Side-chain replacements in a nanobody designed against a DjlA domain-containing protein

The starting design was a 112-residue nanobody modelled against a mostly helical surface of a co-chaperone DjlA N-terminal domain-containing protein from Verrucomicrobiaceae. Every structure and binding outcome here came from computation, not experiment.

Target, possibly a single domain of the protein: MTDHLASALLAAVSYIERRDVSEEIADEDVRVLEEIFHHLHLCSEAERECIRECARIVATQVTDARHRQSLSAVIENLDP

Starting nanobody: EVQLVESGGGLVQAGGSLRLSCVASGITSGNYWRAWYRQPPGNERDWVATIILSHTRYADSVKGRFTVSRDNAKNTLYLQMNSLEPEDTATYYCWDPFREIWGQGTLVTVSS

Co-folded model of the target and the binder:
Amino acid sequence: MTDHLASALLAAVSYIERRDVSEEIADEDVRVLEEIFHHLHLCSEAERECIRECARIVATQVTDARHRQSLSAVIENLDP
Amino acid sequence: EVQLVESGGGLVQAGGSLRLSCVASGITSGNYWRAWYRQPPGNERDWVATIILSHTRYADSVKGRFTVSRDNAKNTLYLQMNSLEPEDTATYYCWDPFREIWGQGTLVTVSS
Repeated sequence: MTDHLASALLAAVSYIERRDVSEEIADEDVRVLEEIFHHLHLCSEAERECIRECARIVATQVTDARHRQSLSAVIENLDP
Repeated sequence: EVQLVESGGGLVQAGGSLRLSCVASGITSGNYWRAWYRQPPGNERDWVATIILSHTRYADSVKGRFTVSRDNAKNTLYLQMNSLEPEDTATYYCWDPFREIWGQGTLVTVSS
């Protein structure tokens, strides 16, 4: 079962991770990613597991290797 | 138990280079969110650089001279420090923001 909130979050995070931008925008992206992951670490373990499981499912569906690698990095960054 | 261990510090002349390492143990995942901080003698700990997922950000004082990289197969984060200056003298710490864990630090002394 795909959790649509988790899927929406993963789409946003993966987009930020994969885009090519100027150094100034890349610095802002780091701040945004840190804020996102701060909130993810305040989630319950059940909530983080839901996001990890959704990322694994999405990873089987995407064909772009860079996209798949970004999902793997998210999964590992949420490991307990 | 998760631990971070820094190494590679030492005495170096101004203009020189050092590469610091931060090895994480007790984790099965990669080093996808890590930071380097430094504490000059008698001062507070200052942020140096962050790596999160595939992105890096550096303090203005080190941009162009310092580079963060990682080797996930070795669970190791690196800080390559070039064009070192006496004001870079500090104890350098690896920080895991998720687990809120500091390493013990490695001392870097830059002499003129």

Numbering runs sequentially along each chain, without an antibody scheme. The binder's CDR1 laid Tyr32 against target Ala73, Glu76 and Asn77, and Trp33 against target Glu34 and Phe37. In CDR2, Ile52, Leu53 and His55 covered the target's hydrophobic Val30, Leu33 and Phe37, a patch bordered by acidic residues. In CDR3, Phe98 touched target His41, and Arg99 hydrogen-bonded to the backbone of target Asp79 and Pro80. Each variant was built on and compared with the best design so far, the incumbent.

Replacing tyrosine 32 with methionine and phenylalanine 98 with tryptophan was expected to strengthen the complex greatly. Where Phe98 had met only target His41, Trp98 also reached target Phe37, Leu40, Arg48 and Leu78 and hydrogen-bonded to the Asp79 backbone. Met32 packed less widely than tyrosine but gained a backbone hydrogen bond to target Asn77. The larger indole plausibly filled its site better, though neither replacement was tested alone. Both were carried forward.

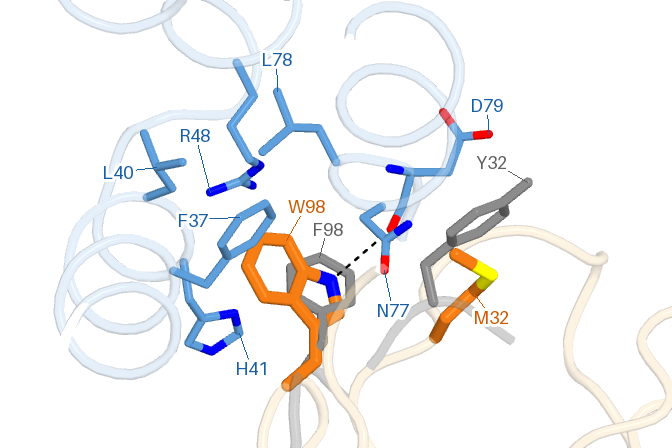
Phenylalanine 98 to tryptophan and tyrosine 32 to methionine, with old side chains gray, new ones orange, and target residues including Phe37, His41 and Asn77 blue. Here and below, any dashes link polar atoms that lie close in one sampled model; the text follows the consensus of the predictions, so the two can differ.

If methionine 32 to tyrosine, leucine 53 to glycine, histidine 55 to threonine and tryptophan 98 to phenylalanine were introduced, binding was predicted to weaken sharply. Besides undoing the previous pair, this removed Leu53's packing against target Leu33 and Phe37 and His55's hydrogen bond to the target's Ile16 backbone. The binder shifted, and the incumbent stayed.

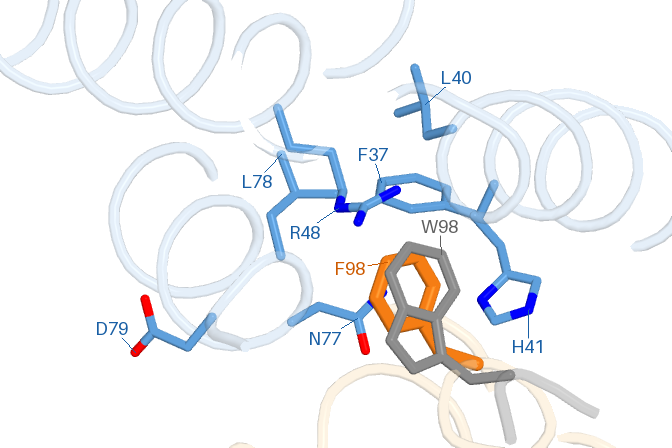
Tryptophan 98 to phenylalanine, with target Phe37, Leu40, His41 and Arg48.

The arginine 99 to proline variant showed poorer predicted binding and was dropped. Arg99 had hydrogen-bonded to the backbone of target Pro80, whereas proline made no lasting contact. Binder Trp33 also lost its bond to target Glu34, so proline's rigid ring may have disturbed more than its own site.

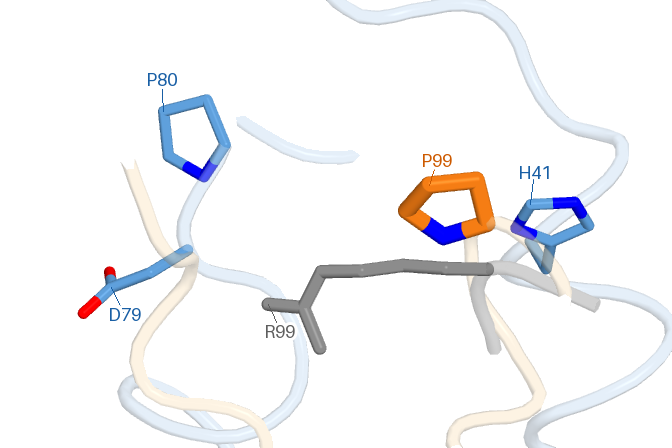
Arginine 99 to proline, with target His41, Asp79 and Pro80.

With glycine 30 to threonine, asparagine 31 to threonine, tryptophan 98 to valine and arginine 99 to leucine, modelled binding weakened. Thr30 gained a hydrogen bond to the target's Asn77 backbone, but Thr31 and Leu99 fell out of contact, and Val98 reached only target His41. Valine was probably too small to stand in for the indole. None was kept.

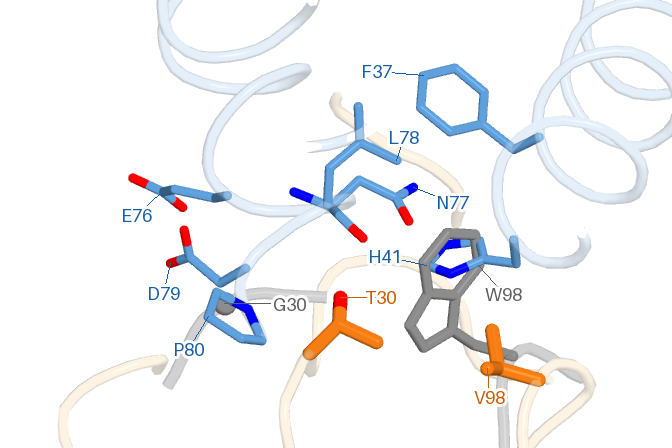
Tryptophan 98 to valine and glycine 30 to threonine, with target Phe37, His41 and Asn77.

The combination of glycine 30 to threonine, methionine 32 to serine, isoleucine 52 to aspartate and serine 54 to lysine greatly reduced predicted affinity and was discarded. The variant could not be placed reliably, leaving no new contacts to interpret. Ile52 had lain against target Leu33 and Phe37, where burying a carboxylate could be costly.

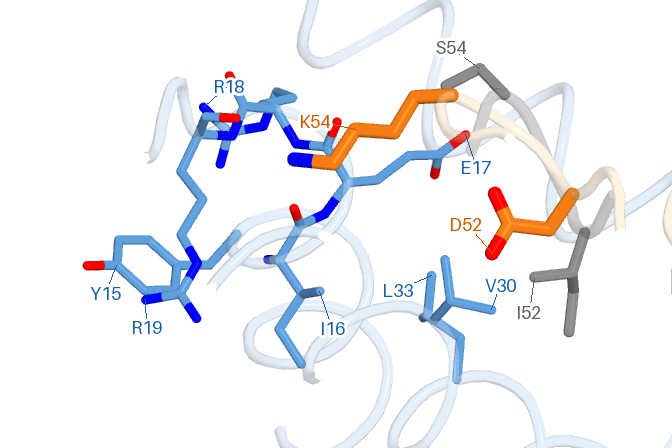
Serine 54 to lysine and isoleucine 52 to aspartate, overlaid on the earlier design's pose, with target Glu17, Val30 and Leu33.

The complex bearing histidine 55 to valine and arginine 57 to lysine was predicted to be about as tight as the incumbent's. Val55 gave up the hydrogen bond to target Ile16 but still packed against target Val30 and Leu33, while Lys57 avoided arginine's close approach to the positive target Arg31. Losses and gains may have cancelled, and the incumbent remained.

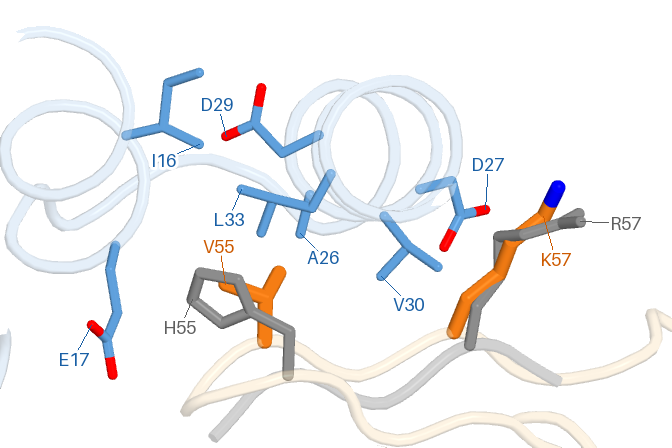
Histidine 55 to valine and arginine 57 to lysine, with target Ile16, Asp27, Val30 and Leu33.

Together, threonine 28 to lysine, asparagine 31 to leucine, leucine 53 to valine and arginine 57 to glutamine were expected to weaken the complex severely. No dependable pose emerged, so contacts could not explain the result. In the incumbent, which was retained, Asn31 bonded to the backbone of target Asn77 and Leu53 reached target Leu33, Phe37 and Ala73.

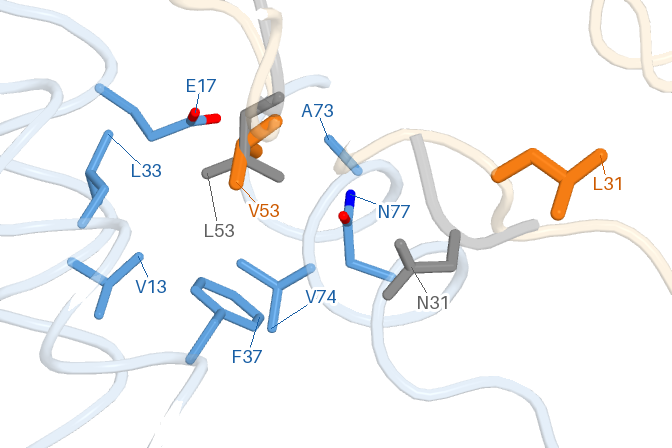
Leucine 53 to valine and asparagine 31 to leucine, with target Leu33, Phe37, Ala73 and Asn77.

If tryptophan 33 to arginine was introduced alone, computed binding became far weaker. Trp33 had packed against target Glu34, Phe37 and His38 and hydrogen-bonded to that glutamate. Of these, arginine kept only Phe37 and formed no salt bridge. The site appeared to favor a broad aromatic ring over a complementary charge, and tryptophan stayed.

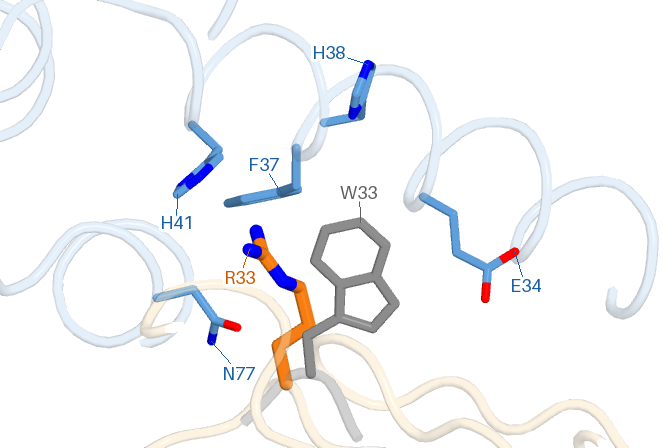
Tryptophan 33 to arginine, with target Glu34, Phe37 and His38.

The histidine 55 to lysine variant showed better predicted binding. Lysine preserved the hydrogen bond to the target's Ile16 backbone, added one to its Arg19 backbone, and formed a salt bridge with target Asp29. A flexible chain ending in a positive amine seemed well matched to this cluster of oxygen atoms. This variant became the incumbent.

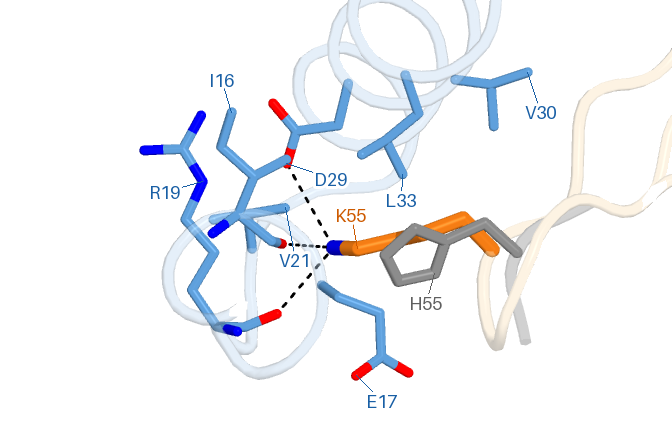
Histidine 55 to lysine, with target Ile16, Arg19 and Asp29.

With methionine 32 to phenylalanine, isoleucine 52 to threonine, leucine 53 to serine and lysine 55 to alanine, predicted binding fell steeply. Thr52 and Ser53 no longer covered target Leu33 and Phe37, Ala55 lost the salt bridge, and Phe32 only grazed the target. The pose moved, plausibly because CDR2 had lost so much of its hold. The set was rejected.

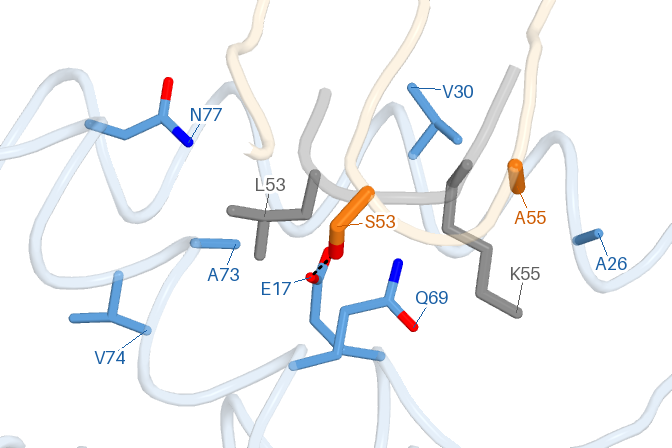
Leucine 53 to serine and lysine 55 to alanine, with target Glu17, Ala26, Val30 and Ala73.

The isoleucine 52 to tyrosine replacement reduced modelled affinity and was not kept. Tyrosine gained hydrogen bonds to target Glu17 and Asn77 but lost packing against target Val30 and Glu34, and CDR1 lost contacts with target Asn77 and Asp79. The new bonds apparently did not repay the poorer fit of a bulky ring.

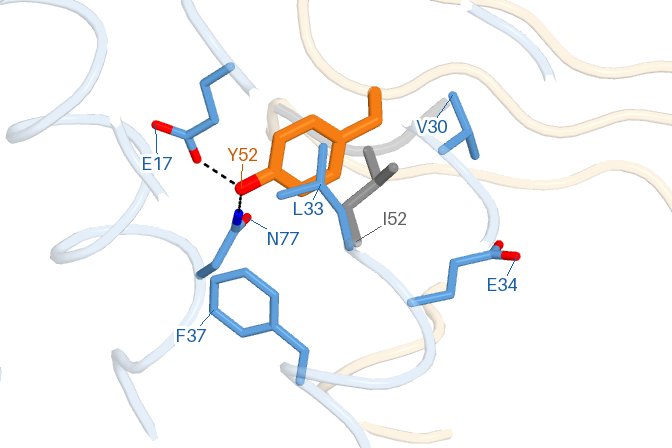
Isoleucine 52 to tyrosine, with target Glu17, Val30, Phe37 and Asn77.

The complex bearing threonine 28 to lysine was computed to be essentially no different from the incumbent's. Neither residue made persistent contact with the target, so the added charge presumably found no partner. Threonine stayed.

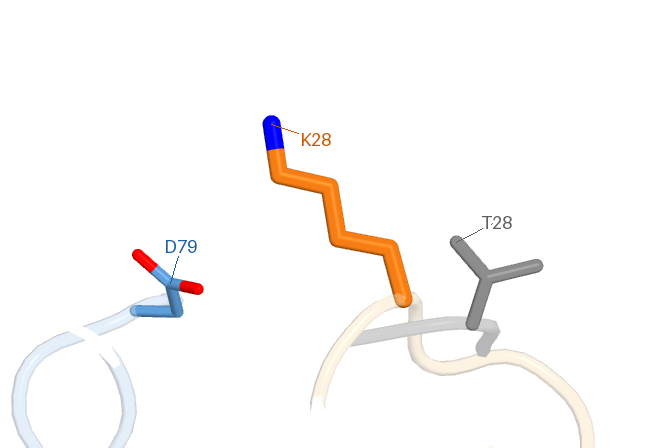
Threonine 28 to lysine, with target Asp79.

Serine 29 to glycine with isoleucine 52 to valine was expected to leave the complex about as strong as before. Gly29 exchanged serine's contacts with target Asp79 for a bond between the two backbones, and binder Gly30 bonded similarly to target Asn77. Val52 lost target Val30 but kept Leu33, Glu34 and Phe37, suggesting that a smaller branched side chain was tolerable in this pairing. The incumbent stood.

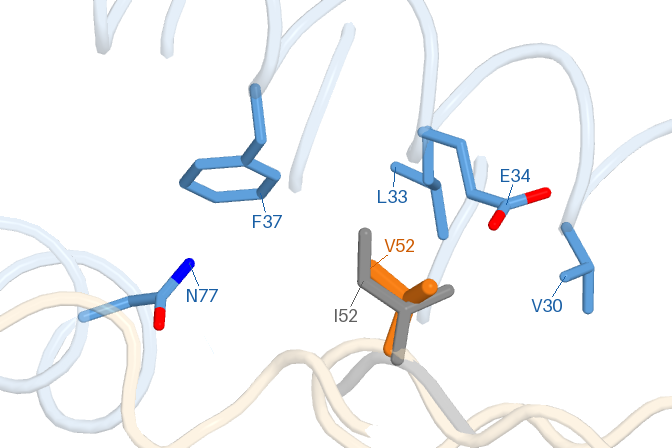
Isoleucine 52 to valine, with target Val30, Leu33, Glu34 and Phe37.

If serine 29 to glycine, asparagine 31 to serine, threonine 50 to arginine and arginine 57 to serine were introduced, binding was predicted to improve. Binder residues 28 to 31 formed a run of hydrogen bonds to target Pro80, Asp79 and Asn77. Arg50 kept threonine's contact with target Val30 and added a salt bridge to target Glu34, although it lay near the like-charged target Arg31. Ser57 shed its predecessor's approach to that same arginine and hydrogen-bonded to target Asp27. The credit could not be divided, and all four entered the incumbent.

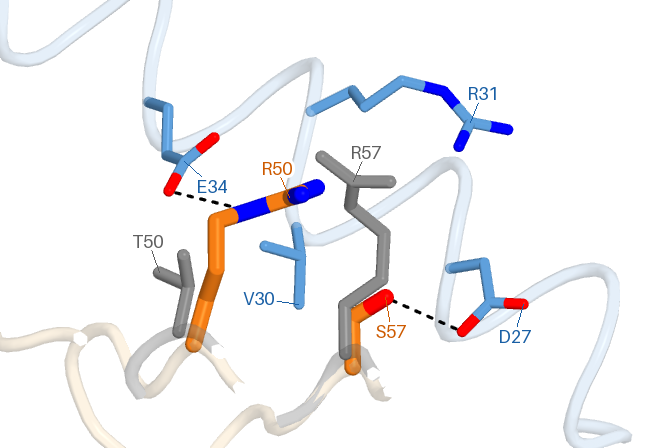
Arginine 57 to serine and threonine 50 to arginine, with target Asp27, Val30, Arg31 and Glu34.

The variant with serine 31 to tyrosine, methionine 32 to serine, tryptophan 33 to lysine and lysine 55 to alanine showed much poorer computed binding and was set aside. Lys33 lacked tryptophan's packing against target Phe37 and His38, Ala55 could not pair with target Asp29, and binder Gly29 and Gly30 lost their backbone bonds. Any of these losses could have contributed.

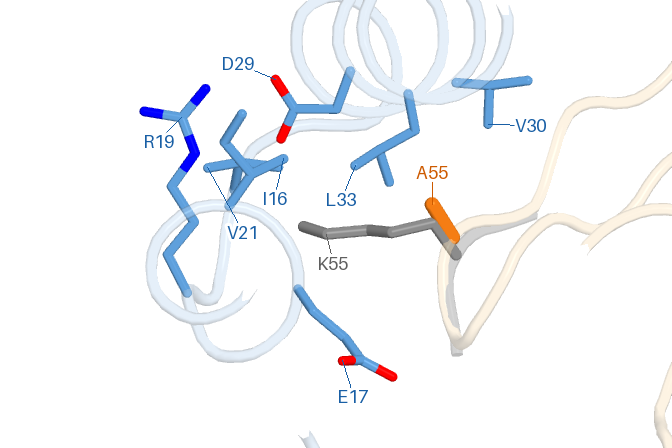
Lysine 55 to alanine, with target Ile16, Arg19, Asp29 and Val30.

With glycine 29 to arginine and tryptophan 98 to tyrosine, modelled binding weakened greatly. Arg29 lost the backbone bond to target Asp79, and neighboring CDR1 hydrogen bonds disappeared too, perhaps because that loop shape suited glycine. Tyr98 hydrogen-bonded to target Arg48 but no longer reached target Phe37. Neither was adopted.

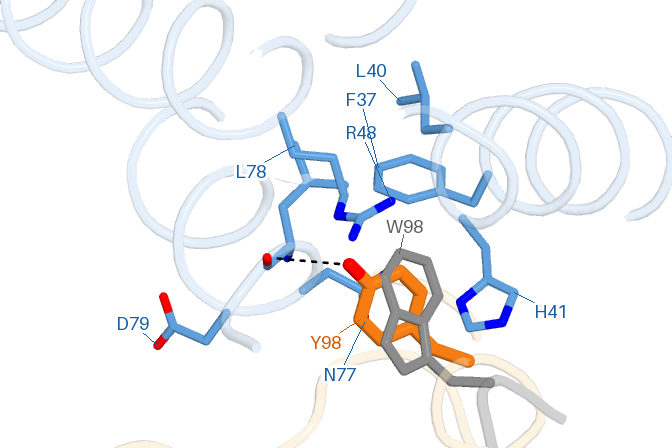
Tryptophan 98 to tyrosine, with target Phe37, His41 and Arg48.

The pairing of methionine 32 to phenylalanine with serine 57 to arginine reduced predicted affinity. Phe32 lost methionine's contacts with target Asn77, while Arg57 gave up the hydrogen bond to target Asp27 and again approached target Arg31. Binder Trp98 regained some contacts, but residues 28 to 30 lost their bonds to the target's tail. Repulsion and a looser CDR1 were both possible causes, and the incumbent held.

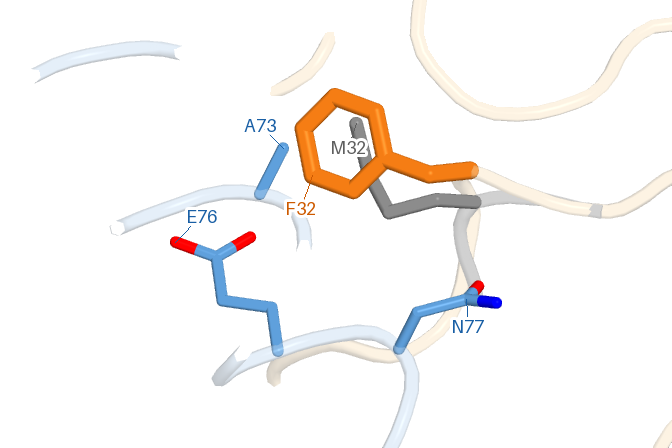
Methionine 32 to phenylalanine, with target Ala73, Glu76 and Asn77.

The complex bearing serine 57 to tyrosine and tryptophan 98 to tyrosine was predicted to be far looser than the incumbent's. Tyr57 touched target Ala26 instead of Asp27 and Val30, and Tyr98 left the tryptophan's site for target His38. CDR1 lost hydrogen bonds as well, suggesting disruption across the interface. Both were discarded.

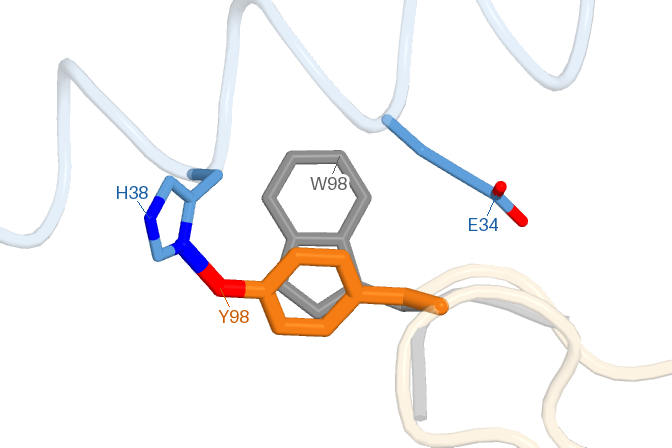
Tryptophan 98 to tyrosine, with the old binder overlaid on the new pose, beside target Glu34 and His38.

Threonine 28 to phenylalanine, glycine 30 to glutamine, methionine 32 to leucine and lysine 55 to asparagine were together expected to weaken the complex greatly. The hydrogen bonds from CDR1 to target Asn77, Asp79 and Pro80 vanished. Asn55 bonded to the target's Glu17 backbone but, shorter and uncharged, reproduced none of lysine's bonds. Both loops probably suffered, and the incumbent was unchanged.

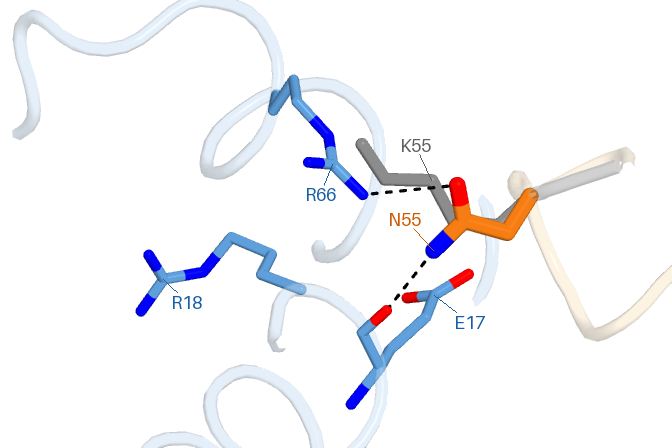
Lysine 55 to asparagine, with the old binder overlaid on the new pose, beside target Glu17, Arg18 and Arg66.

The best design overall carried serine 29 to glycine, asparagine 31 to serine, tyrosine 32 to methionine, threonine 50 to arginine, histidine 55 to lysine, arginine 57 to serine and phenylalanine 98 to tryptophan. Its interface was modelled with confidence, and it was predicted to bind far better than the starting nanobody.

Final design: EVQLVESGGGLVQAGGSLRLSCVASGITGGSMWRAWYRQPPGNERDWVARIILSKTSYADSVKGRFTVSRDNAKNTLYLQMNSLEPEDTATYYCWDPWREIWGQGTLVTVSS

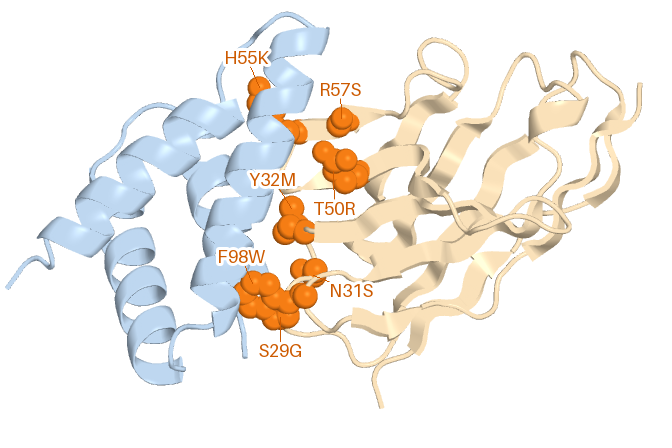
The whole final complex, with the target pale blue, the binder pale orange and side chains that differ from the start as orange spheres.

Against this target, the predictions favored a hydrophobic center around target Phe37, supplied by binder Trp33, Ile52, Leu53 and Trp98. Single replacements supported tryptophan over arginine at 33 and isoleucine over tyrosine at 52. Every variant that shrank Leu53 or Trp98 fared worse, though always alongside other changes.

Around that center, the predictions favored polar side chains with specific partners. The clearest was binder Lys55, reaching target Asp29 and nearby backbone oxygens. Binder Arg50 facing target Glu34 and Ser57 facing target Asp27 were favored as part of a group, as were small residues at binder positions 29 to 31, which lay along the target's tail next to a flexible Met32. The changes to avoid, on these predictions, were removing either tryptophan, putting proline at 99 and, judging from combined replacements, making 52 and 53 small and polar or crowding 29 to 31 with bulky side chains. Positive charge without a partner, as at binder position 28, brought no predicted gain.